# Editing a nanobody against a Bacillus group-specific protein

The starting design was a 122-residue nanobody (VHH) modelled against a Bacillus protein annotated as group-specific protein.

Target sequence: MEDIEQNVSIDLFGHVESIRFKDNKMILFSFIDDMRGELLCIARKNESILYYHIERDKRYHLQVNLKGFMKEAENGETYLNNGLYVKKVYLEKE

Starting nanobody: QVQLQESGGGLVQAGDSLRLSCTTSGSTFGIYATGWFRQAPGEEREFGASIYDDGDTYYADSVKGRFTISRDNAKNTVYLQMNSLKAEDTAVYYCAALEEGYSGGGFPNLYWGQGTQVTVSS

Modelled complex:
């Protein structure tokens, strides 16, 4: 599976609003981007050292990929879903 | 909608074992991860263990080797087997599930159970 293909990266600048789910594999968090408002982001913990330093109310520069996928329900209906997947996390200078 | 119900909590002695159950009702289609979290009084909720749809499991360091997460798909139930319980394991234990989002949302849906109390006396 080649989910690492060259999708357009989006640069976000803002702060973490809330941590929604966090285990050893991933973190799901809301991020208030200065230009785009509140976005839900997913990051995997096998990334940069700053990943497990994602904290509420701190500012970051995030590089994210927008990925879409289709899912088929048991009744045969299909659902289209999108996600913002964090590629890199940088501390933003104050 | 997805609903989660924890059961199996109670009062036990240090060194005892206890098994928690998290039963999912409603549509389980799209659930790709289920986890157990716990919250002691005055503390933030912390990760305990999680299991993914591919069978991978993850554990917090504080419980690794003592707790085992498992899944019975026929019963739509995820279990947390807790062995060698210590006083510091006393907490409300919460089940959580991640569902792939669908039209309108675009992101994973997150569901929480109401919690079950585990008290370990020394």
């Amino acid at each position: 599976m080649e989910d690492i293909e060259q999708n357009v990266s989006i640069d976000l600048f803002g702060h973490v609003e809330s941590i929604r789910f966090k285990d050893n594999k991933m973190i799901l968090f809301s991020f208030i981007d200065d230009m785009r408002g509140e976005l839900l982001c997913i990051a995997r913990k096998n990334e940069s050292i700053l990943y497990y330093h994602i904290e509420r109310d701190k500012r970051y520069h995030l590089q994210v990929n927008l990925k879409g996928f289709m899912k088929e329900a048991e009744n045969g209906e299909t659902y289209l879903n999108n996600g913002l997947y964090v590629k890199k996390v940088y501390l933003e200078k104050e | 909608q997805v609903q989660l119900q924890e059961s199996g909590g109670g009062l036990v002695q240090a060194g005892d074992s206890l098994r928690l159950s998290c039963t999912t009702s409603g549509s389980t289609f799209g659930i790709y991860a289920t986890g157990w979290f716990r919250q002691a009084p005055g503390e933030e909720r912390e990760f305990g263990a999680s299991i993914y749809d591919d069978g991978d499991t993850y554990y917090a360091d504080s419980v690794k080797g003592r707790f085992t997460i498992s899944r019975d798909n026929a019963k739509n139930t995820v279990y947390l087997q807790m062995n060698s319980l210590k006083a510091e394991d006393t907490a409300v234990y919460y089940c959580a599930a991640l569902e792939e989002g669908y039209s309108g949302g675009g992101f994973p849906n997150l569901y929480w159970g109401q919690g079950t109390q585990v008290t370990v006396s020394s």

Every structure and outcome here reflects what a prediction model made of the interface, and none was measured in a lab. Numbering is sequential along each chain, without antibody conventions.

The binder's CDR2 lay against the target loop D23–K25, with binder S50 and Y52 hydrogen-bonding to D23. Target F21 packed against binder F37, A96, L98 and L110. CDR3 stretched across the target's strands, reaching I42, F69, Y79 and N81–L84, while CDR1's F29 rested on target K71–E74. Each mutant was built on and compared with the reference, meaning the best design up to that point.

## Y58L

Predicted binding after Y58L was much weaker. In CDR2, Y58 had packed against target N24 and K25, and with leucine there the model could not place the binder reliably. A flat ring probably covered those side chains in a way that a shorter, branched one could not.

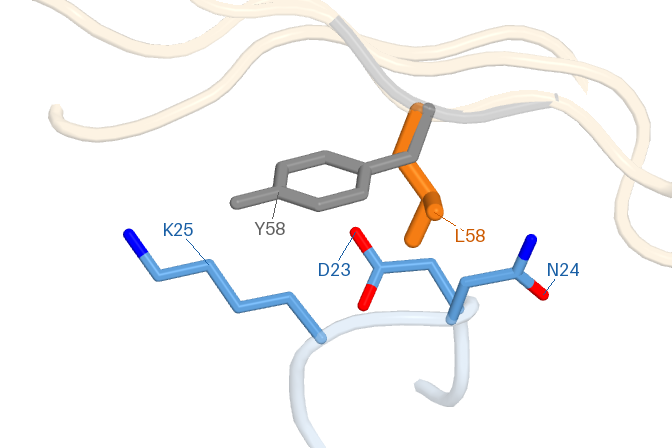
Y58L overlaid on the earlier pose near target D23, N24 and K25, with the old side chain gray, the new one orange and target residues blue. Dashes in these pictures mark polar contacts in a single prediction; some don't hold up in repeat predictions, and the text doesn't count them.

## Y58Q and L98N

With Y58Q and L98N, the complex was expected to be far less stable. No dependable pose emerged. Amides replaced both the ring against target N24 and K25 and the CDR3 leucine against target F21 and M26. Asparagine seems a poor partner for that greasy pair, but losing Y58 might have been enough.

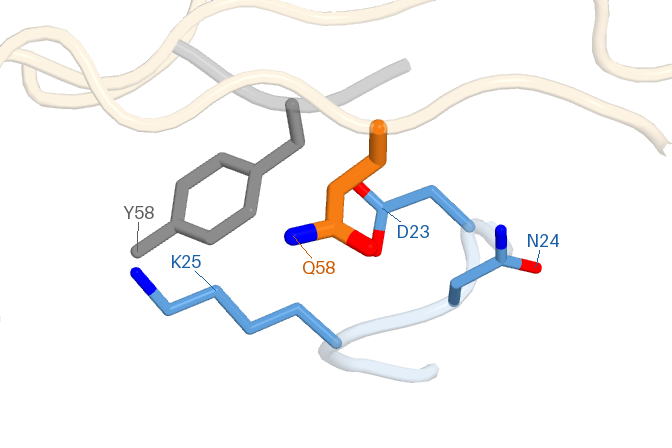
Y58Q beside target D23, N24 and K25.

## S50T and F107G

Binding-wise, the S50T/F107G mutant was predicted to be improved, and it became the reference. In CDR2, T50 kept serine's hydrogen bond and packing with target D23. In CDR3, F107 had rested on target L40, G83 and L84, whereas G107 made a backbone-to-backbone hydrogen bond with N82. Glycine may have let the loop approach the strand more closely, though neither edit was tested alone.

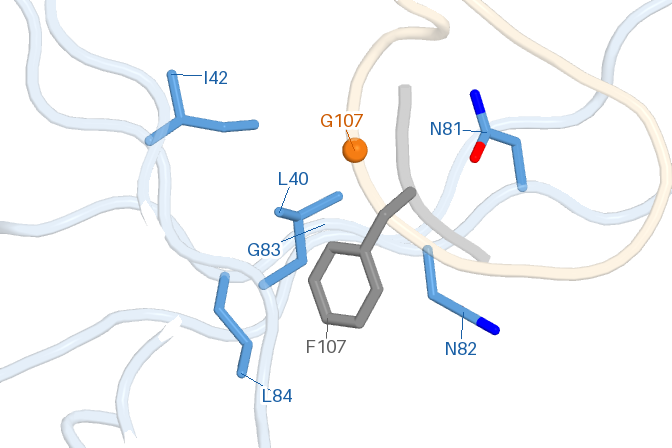
F107G with target L40, I42 and N81–L84.

## G101D

Modelled binding after G101D was about the same, so the edit was not kept. CDR3's G101 had only grazed target N81, while D101 formed a backbone hydrogen bond with it, as did binder G106. Binder F47 and Y102 also gained packing on target N24 and K71, respectively. The contacts don't explain why this brought no benefit.

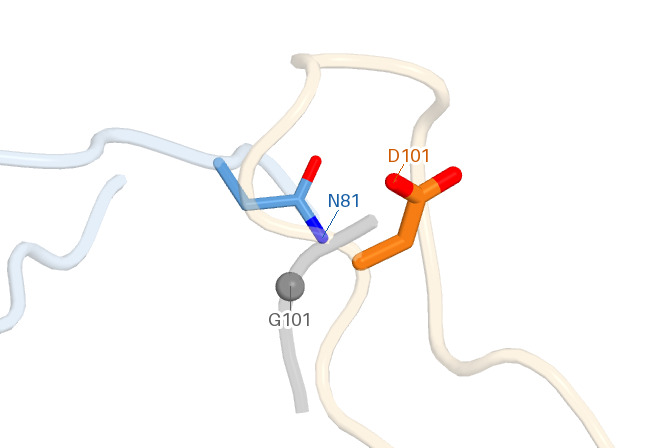
G101D beside target N81, with the old binder overlaid on the new pose.

## S27D and F29R

Once the binder acquired S27D and F29R, the computed complex was less stable. In CDR1, S27 had hardly met target E74, while D27 packed on it and hydrogen-bonded to its backbone. R29 bonded to the backbone of target E72 and A73 but gave up phenylalanine's packing on K71, E72 and E74. The new polar contacts may not have repaid the loss of the ring.

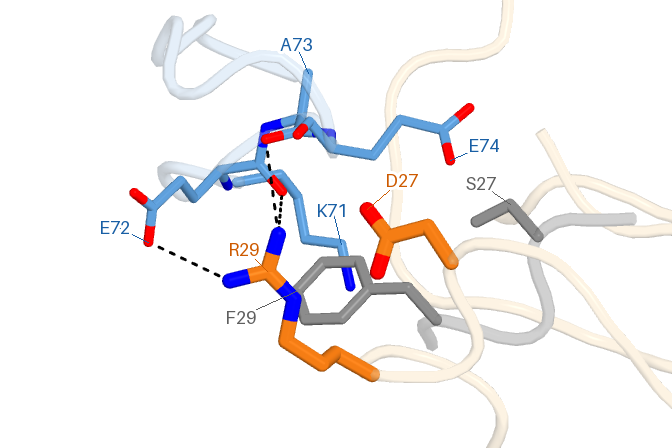
S27D and F29R along target K71–E74.

## Y52D and Y58D

For binding, the Y52D/Y58D mutant was predicted to be badly impaired. It had no trustworthy pose. Y52 had hydrogen-bonded to target D23, and the two CDR2 tyrosines together had covered D23–K25. Aspartates offered much less surface and probably put unwelcome negative charge near D23.

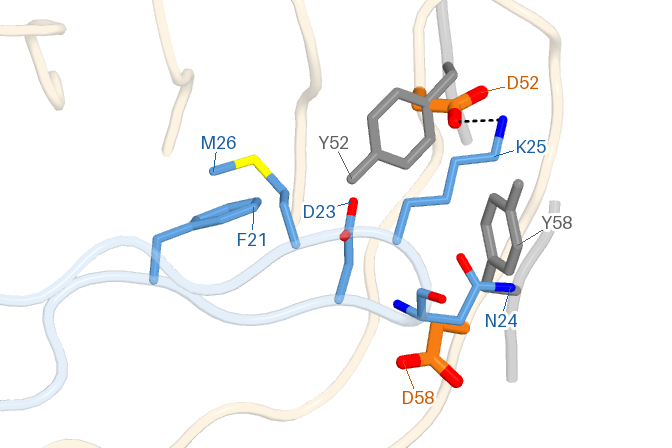
Y52D and Y58D near target F21 and D23–M26.

## Y59W and L98M

Binding after Y59W and L98M was computed to be much weaker. The model found no convincing placement. CDR2's Y59 had made a backbone hydrogen bond with target N24, and L98 had packed on target F21 and M26. Both replacements were fairly conservative, so tryptophan's bulk or methionine's different shape may have mattered.

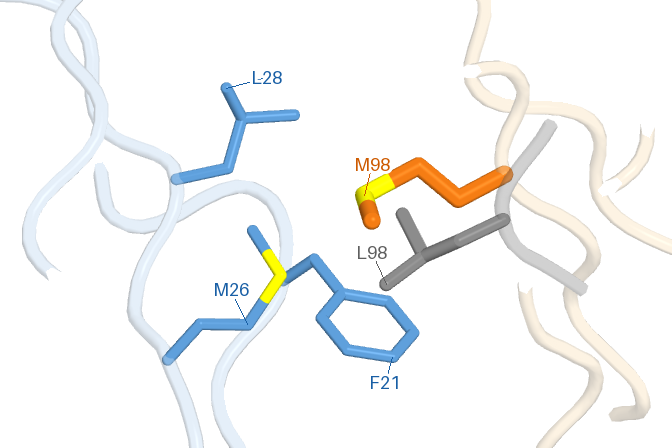
L98M near target F21, M26 and L28.

## L98T and G101Y

Given L98T and G101Y, the complex was expected to be far less stable. Its pose was uncertain. Threonine put a shorter, more polar side chain against target F21 and M26, while tyrosine added bulk where glycine had just brushed target N81. This mutant could not separate the two effects.

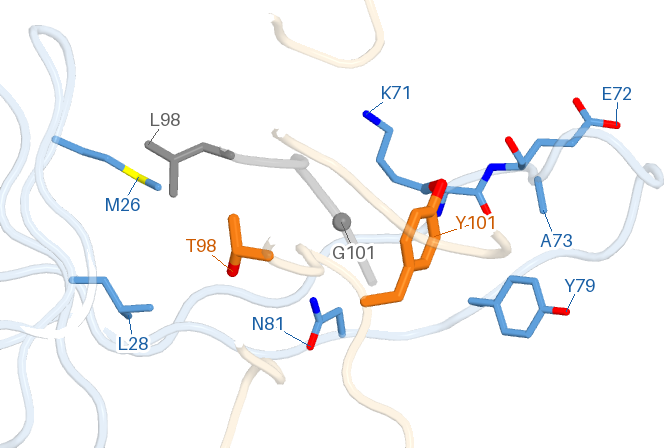
L98T and G101Y with target M26, L28, K71–A73, Y79 and N81.

## G30R and E100D

In predicted binding, the G30R/E100D mutant was improved, and both edits were carried forward. CDR3's E100 had made a backbone hydrogen bond with target K71, whereas D100 packed against that lysine and formed a salt bridge. The shorter acid may have placed its charge better. In CDR1, G30 had lacked a steady contact and R30 only skimmed target E74, but nearby binder T28 gained a backbone-to-backbone hydrogen bond with E74. Either edit could have contributed.

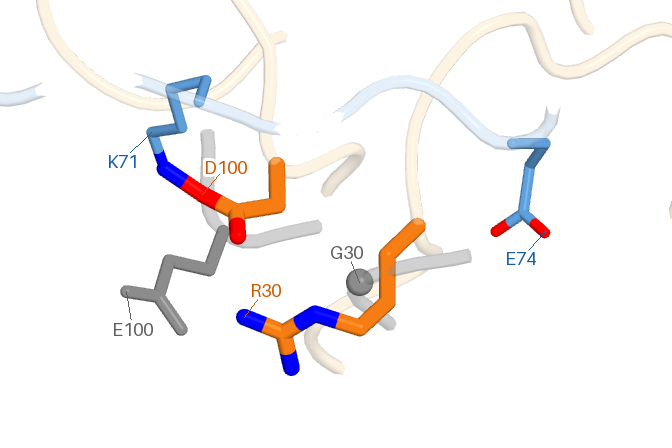
G30R and E100D with target K71 and E74.

## T28A and Y52F

Predicted binding after T28A and Y52F was much weaker. No reliable pose remained. T28 had bonded to target E74 through its backbone, which alanine could in principle also do. Y52 had packed on target D23, K25 and M26 and hydrogen-bonded to D23, so its missing hydroxyl was the likelier, though unproven, cause.

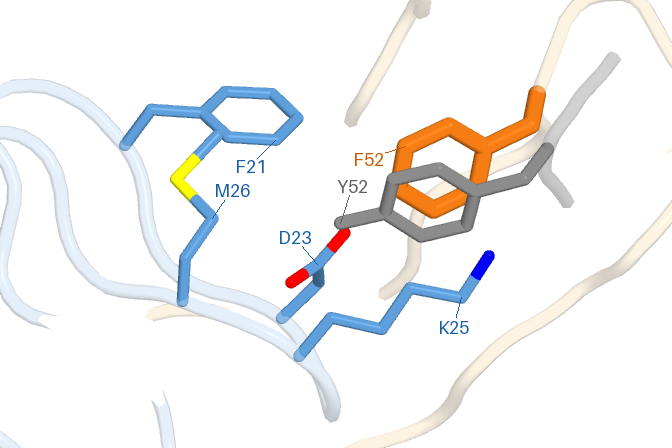
Y52F with target F21, D23, K25 and M26.

## Y58L and A96N

With Y58L and A96N in the binder, the modelled complex was far less stable. It could not be positioned with confidence. CDR3's small A96 had packed on target F21, where asparagine would add size and polarity. However, removing Y58 from target N24 and K25 had already been costly alone, so this said little about A96N.

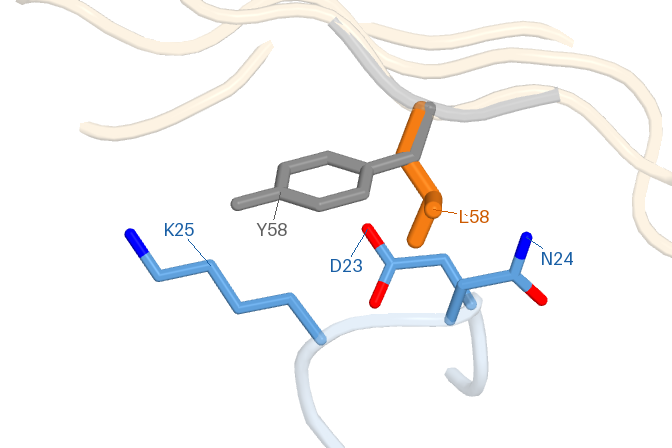
Y58L overlaid on the earlier pose beside target D23, N24 and K25.

## G101Y

Binding-wise, the G101Y mutant was computed to be improved, and it took over as the reference. Glycine had scarcely reached target K71 and N81, while tyrosine packed on both and on Y79. Next door, binder Y102 gained packing on target I42 and F69 and a backbone hydrogen bond with N81. Binder G107 lost its bond to target N82, and binder P108 left target L28.

The ring apparently filled unused space and helped seat its neighbour. That also pointed to L98T as the problem in the earlier pairing, although the background had since changed.

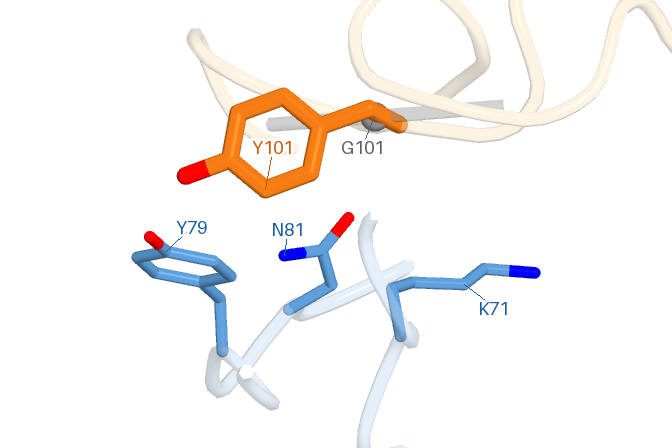
G101Y among target K71, Y79 and N81.

## F29M and L110D

Binding after F29M and L110D was predicted to be much weaker. M29 kept phenylalanine's contacts with target A73 and Y79 but lost K71 and E72. In CDR3, D110 still packed on target R20 and L28 and added a salt bridge with R20, but lost leucine's contact with F21. Binder Y101 also came off target Y79, and Y102 off I42 and G83. The lost packing seemingly outweighed the new charge pair.

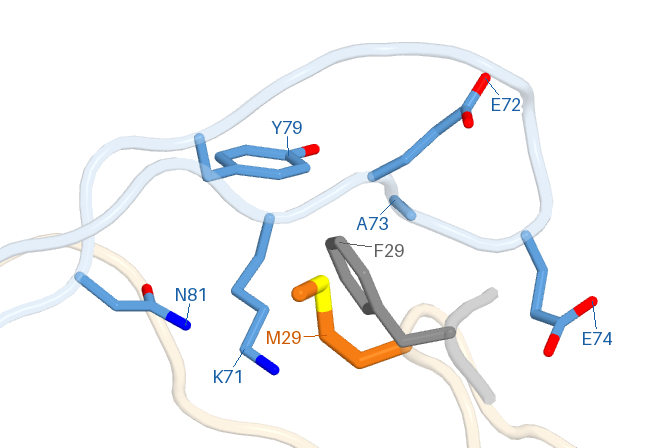
F29M with target K71–E74, Y79 and N81.

## Y59F and D100R

Carrying Y59F and D100R, the binder was expected to form a far less stable complex. F59 kept the backbone hydrogen bond with target N24. R100 still packed on target K71, but the salt bridge gave way to neighbouring positive charges, making repulsion the likelier explanation. The pose shifted, and binder T28, F29 and Y102 lost their contacts with target E74, E72 and I42, respectively.

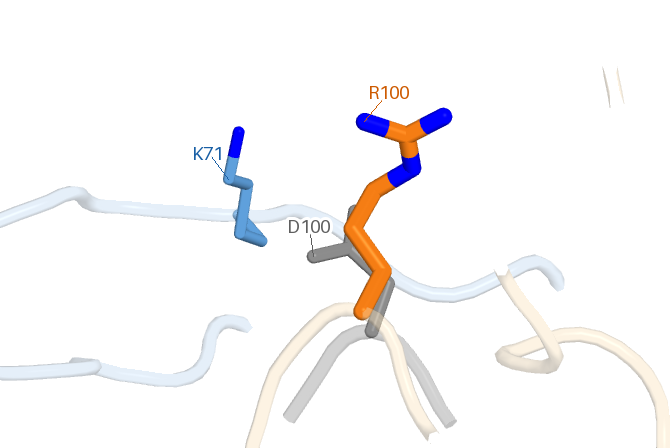
D100R beside target K71.

## Y58F and G106T

As for binding, the Y58F/G106T mutant was predicted to be severely impaired. F58 still packed on target N24 and K25. CDR3's G106 had paired its backbone with those of target N82 and L84, whereas T106 packed on N82–L84 and hydrogen-bonded to the backbone of L40. Binder P108 regained target L28, but Y102 lost I42, F69 and G83. A side chain at 106 probably disturbed the loop's fit, though a role for Y58's hydroxyl was not excluded.

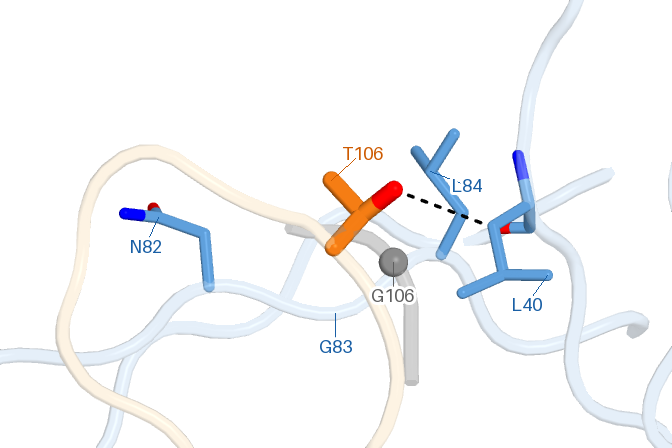
G106T with target L40 and N82–L84.

## G106I and L110K

Computed binding after G106I and L110K was much weaker. No credible pose was found. Isoleucine added bulk where glycine had bonded to the backbone of target N82 and L84. Lysine replaced a leucine packed on target R20, F21 and L28, bringing like charge toward R20. Either change could have been responsible.

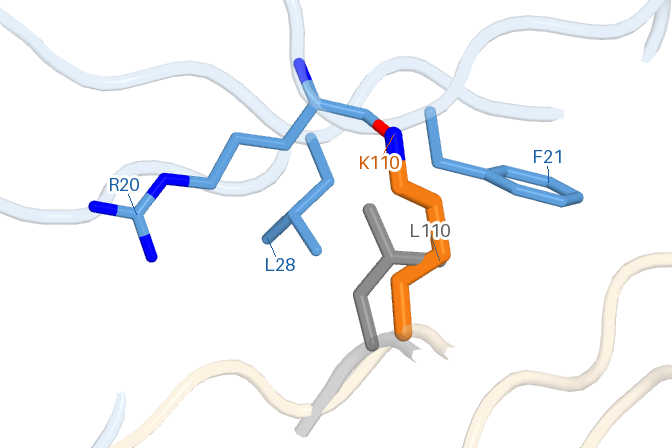
L110K near target R20, F21 and L28.

## Y101G and L110E

With Y101G and L110E, the predicted complex was less stable. G101 made a backbone hydrogen bond with target N81 but surrendered tyrosine's packing on K71, Y79 and N81, and binder Y102 lost I42, F69 and its own N81 bond. E110 kept packing on target R20 and L28, forming a salt bridge with R20 but losing F21. Undoing G101Y may have been enough to explain the decline.

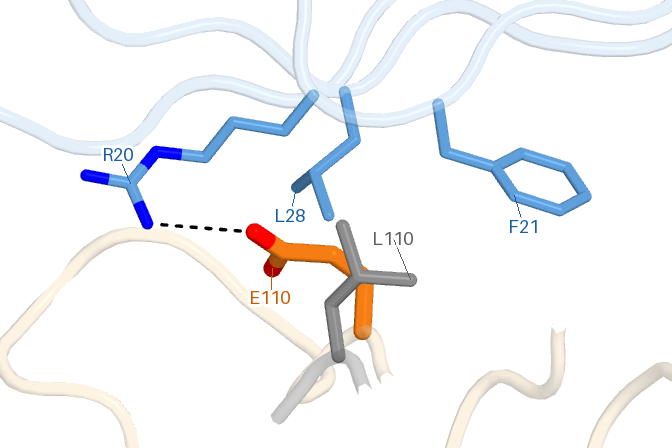
L110E near target R20, F21 and L28.

## What this target wants from a binder

The best design carried G30R, S50T, E100D, G101Y and F107G. Its predicted binding was far better than the start's, with a confidently modelled interface.

Final nanobody: QVQLQESGGGLVQAGDSLRLSCTTSGSTFRIYATGWFRQAPGEEREFGATIYDDGDTYYADSVKGRFTISRDNAKNTVYLQMNSLKAEDTAVYYCAALEDYYSGGGGPNLYWGQGTQVTVSS

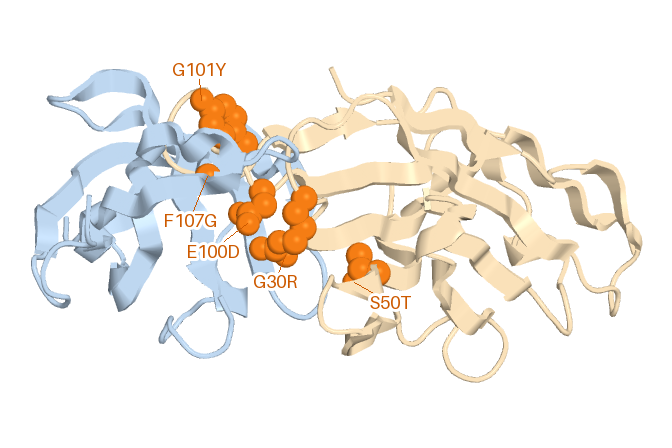
The final complex, with the target pale blue, the binder pale orange and side chains that differ from the start as orange spheres.

At the target's D23–K25 loop, the predictions favored tyrosines at binder 52 and 58, with a small hydroxyl side chain at 50 bonding to D23. Around target F21, they favored nonpolar packing from binder F37, A96, L98 and L110. Around target K71 and Y79, they favored rings at binder 29 and 101 and an aspartate at 100 to pair with the lysine. Binder Y102 spanned target I42, F69 and N81, while glycine at 106 allowed backbone pairing with target N82 and L84.

The predictions argued against shrinking the CDR2 tyrosines, replacing L98, adding a side chain at 106, placing positive charge by target K71, or trading L110's packing on F21 for a salt bridge with R20. Only Y58L and G101Y changed the outcome as single edits, so the other preferences rest on contacts and paired edits and are less certain.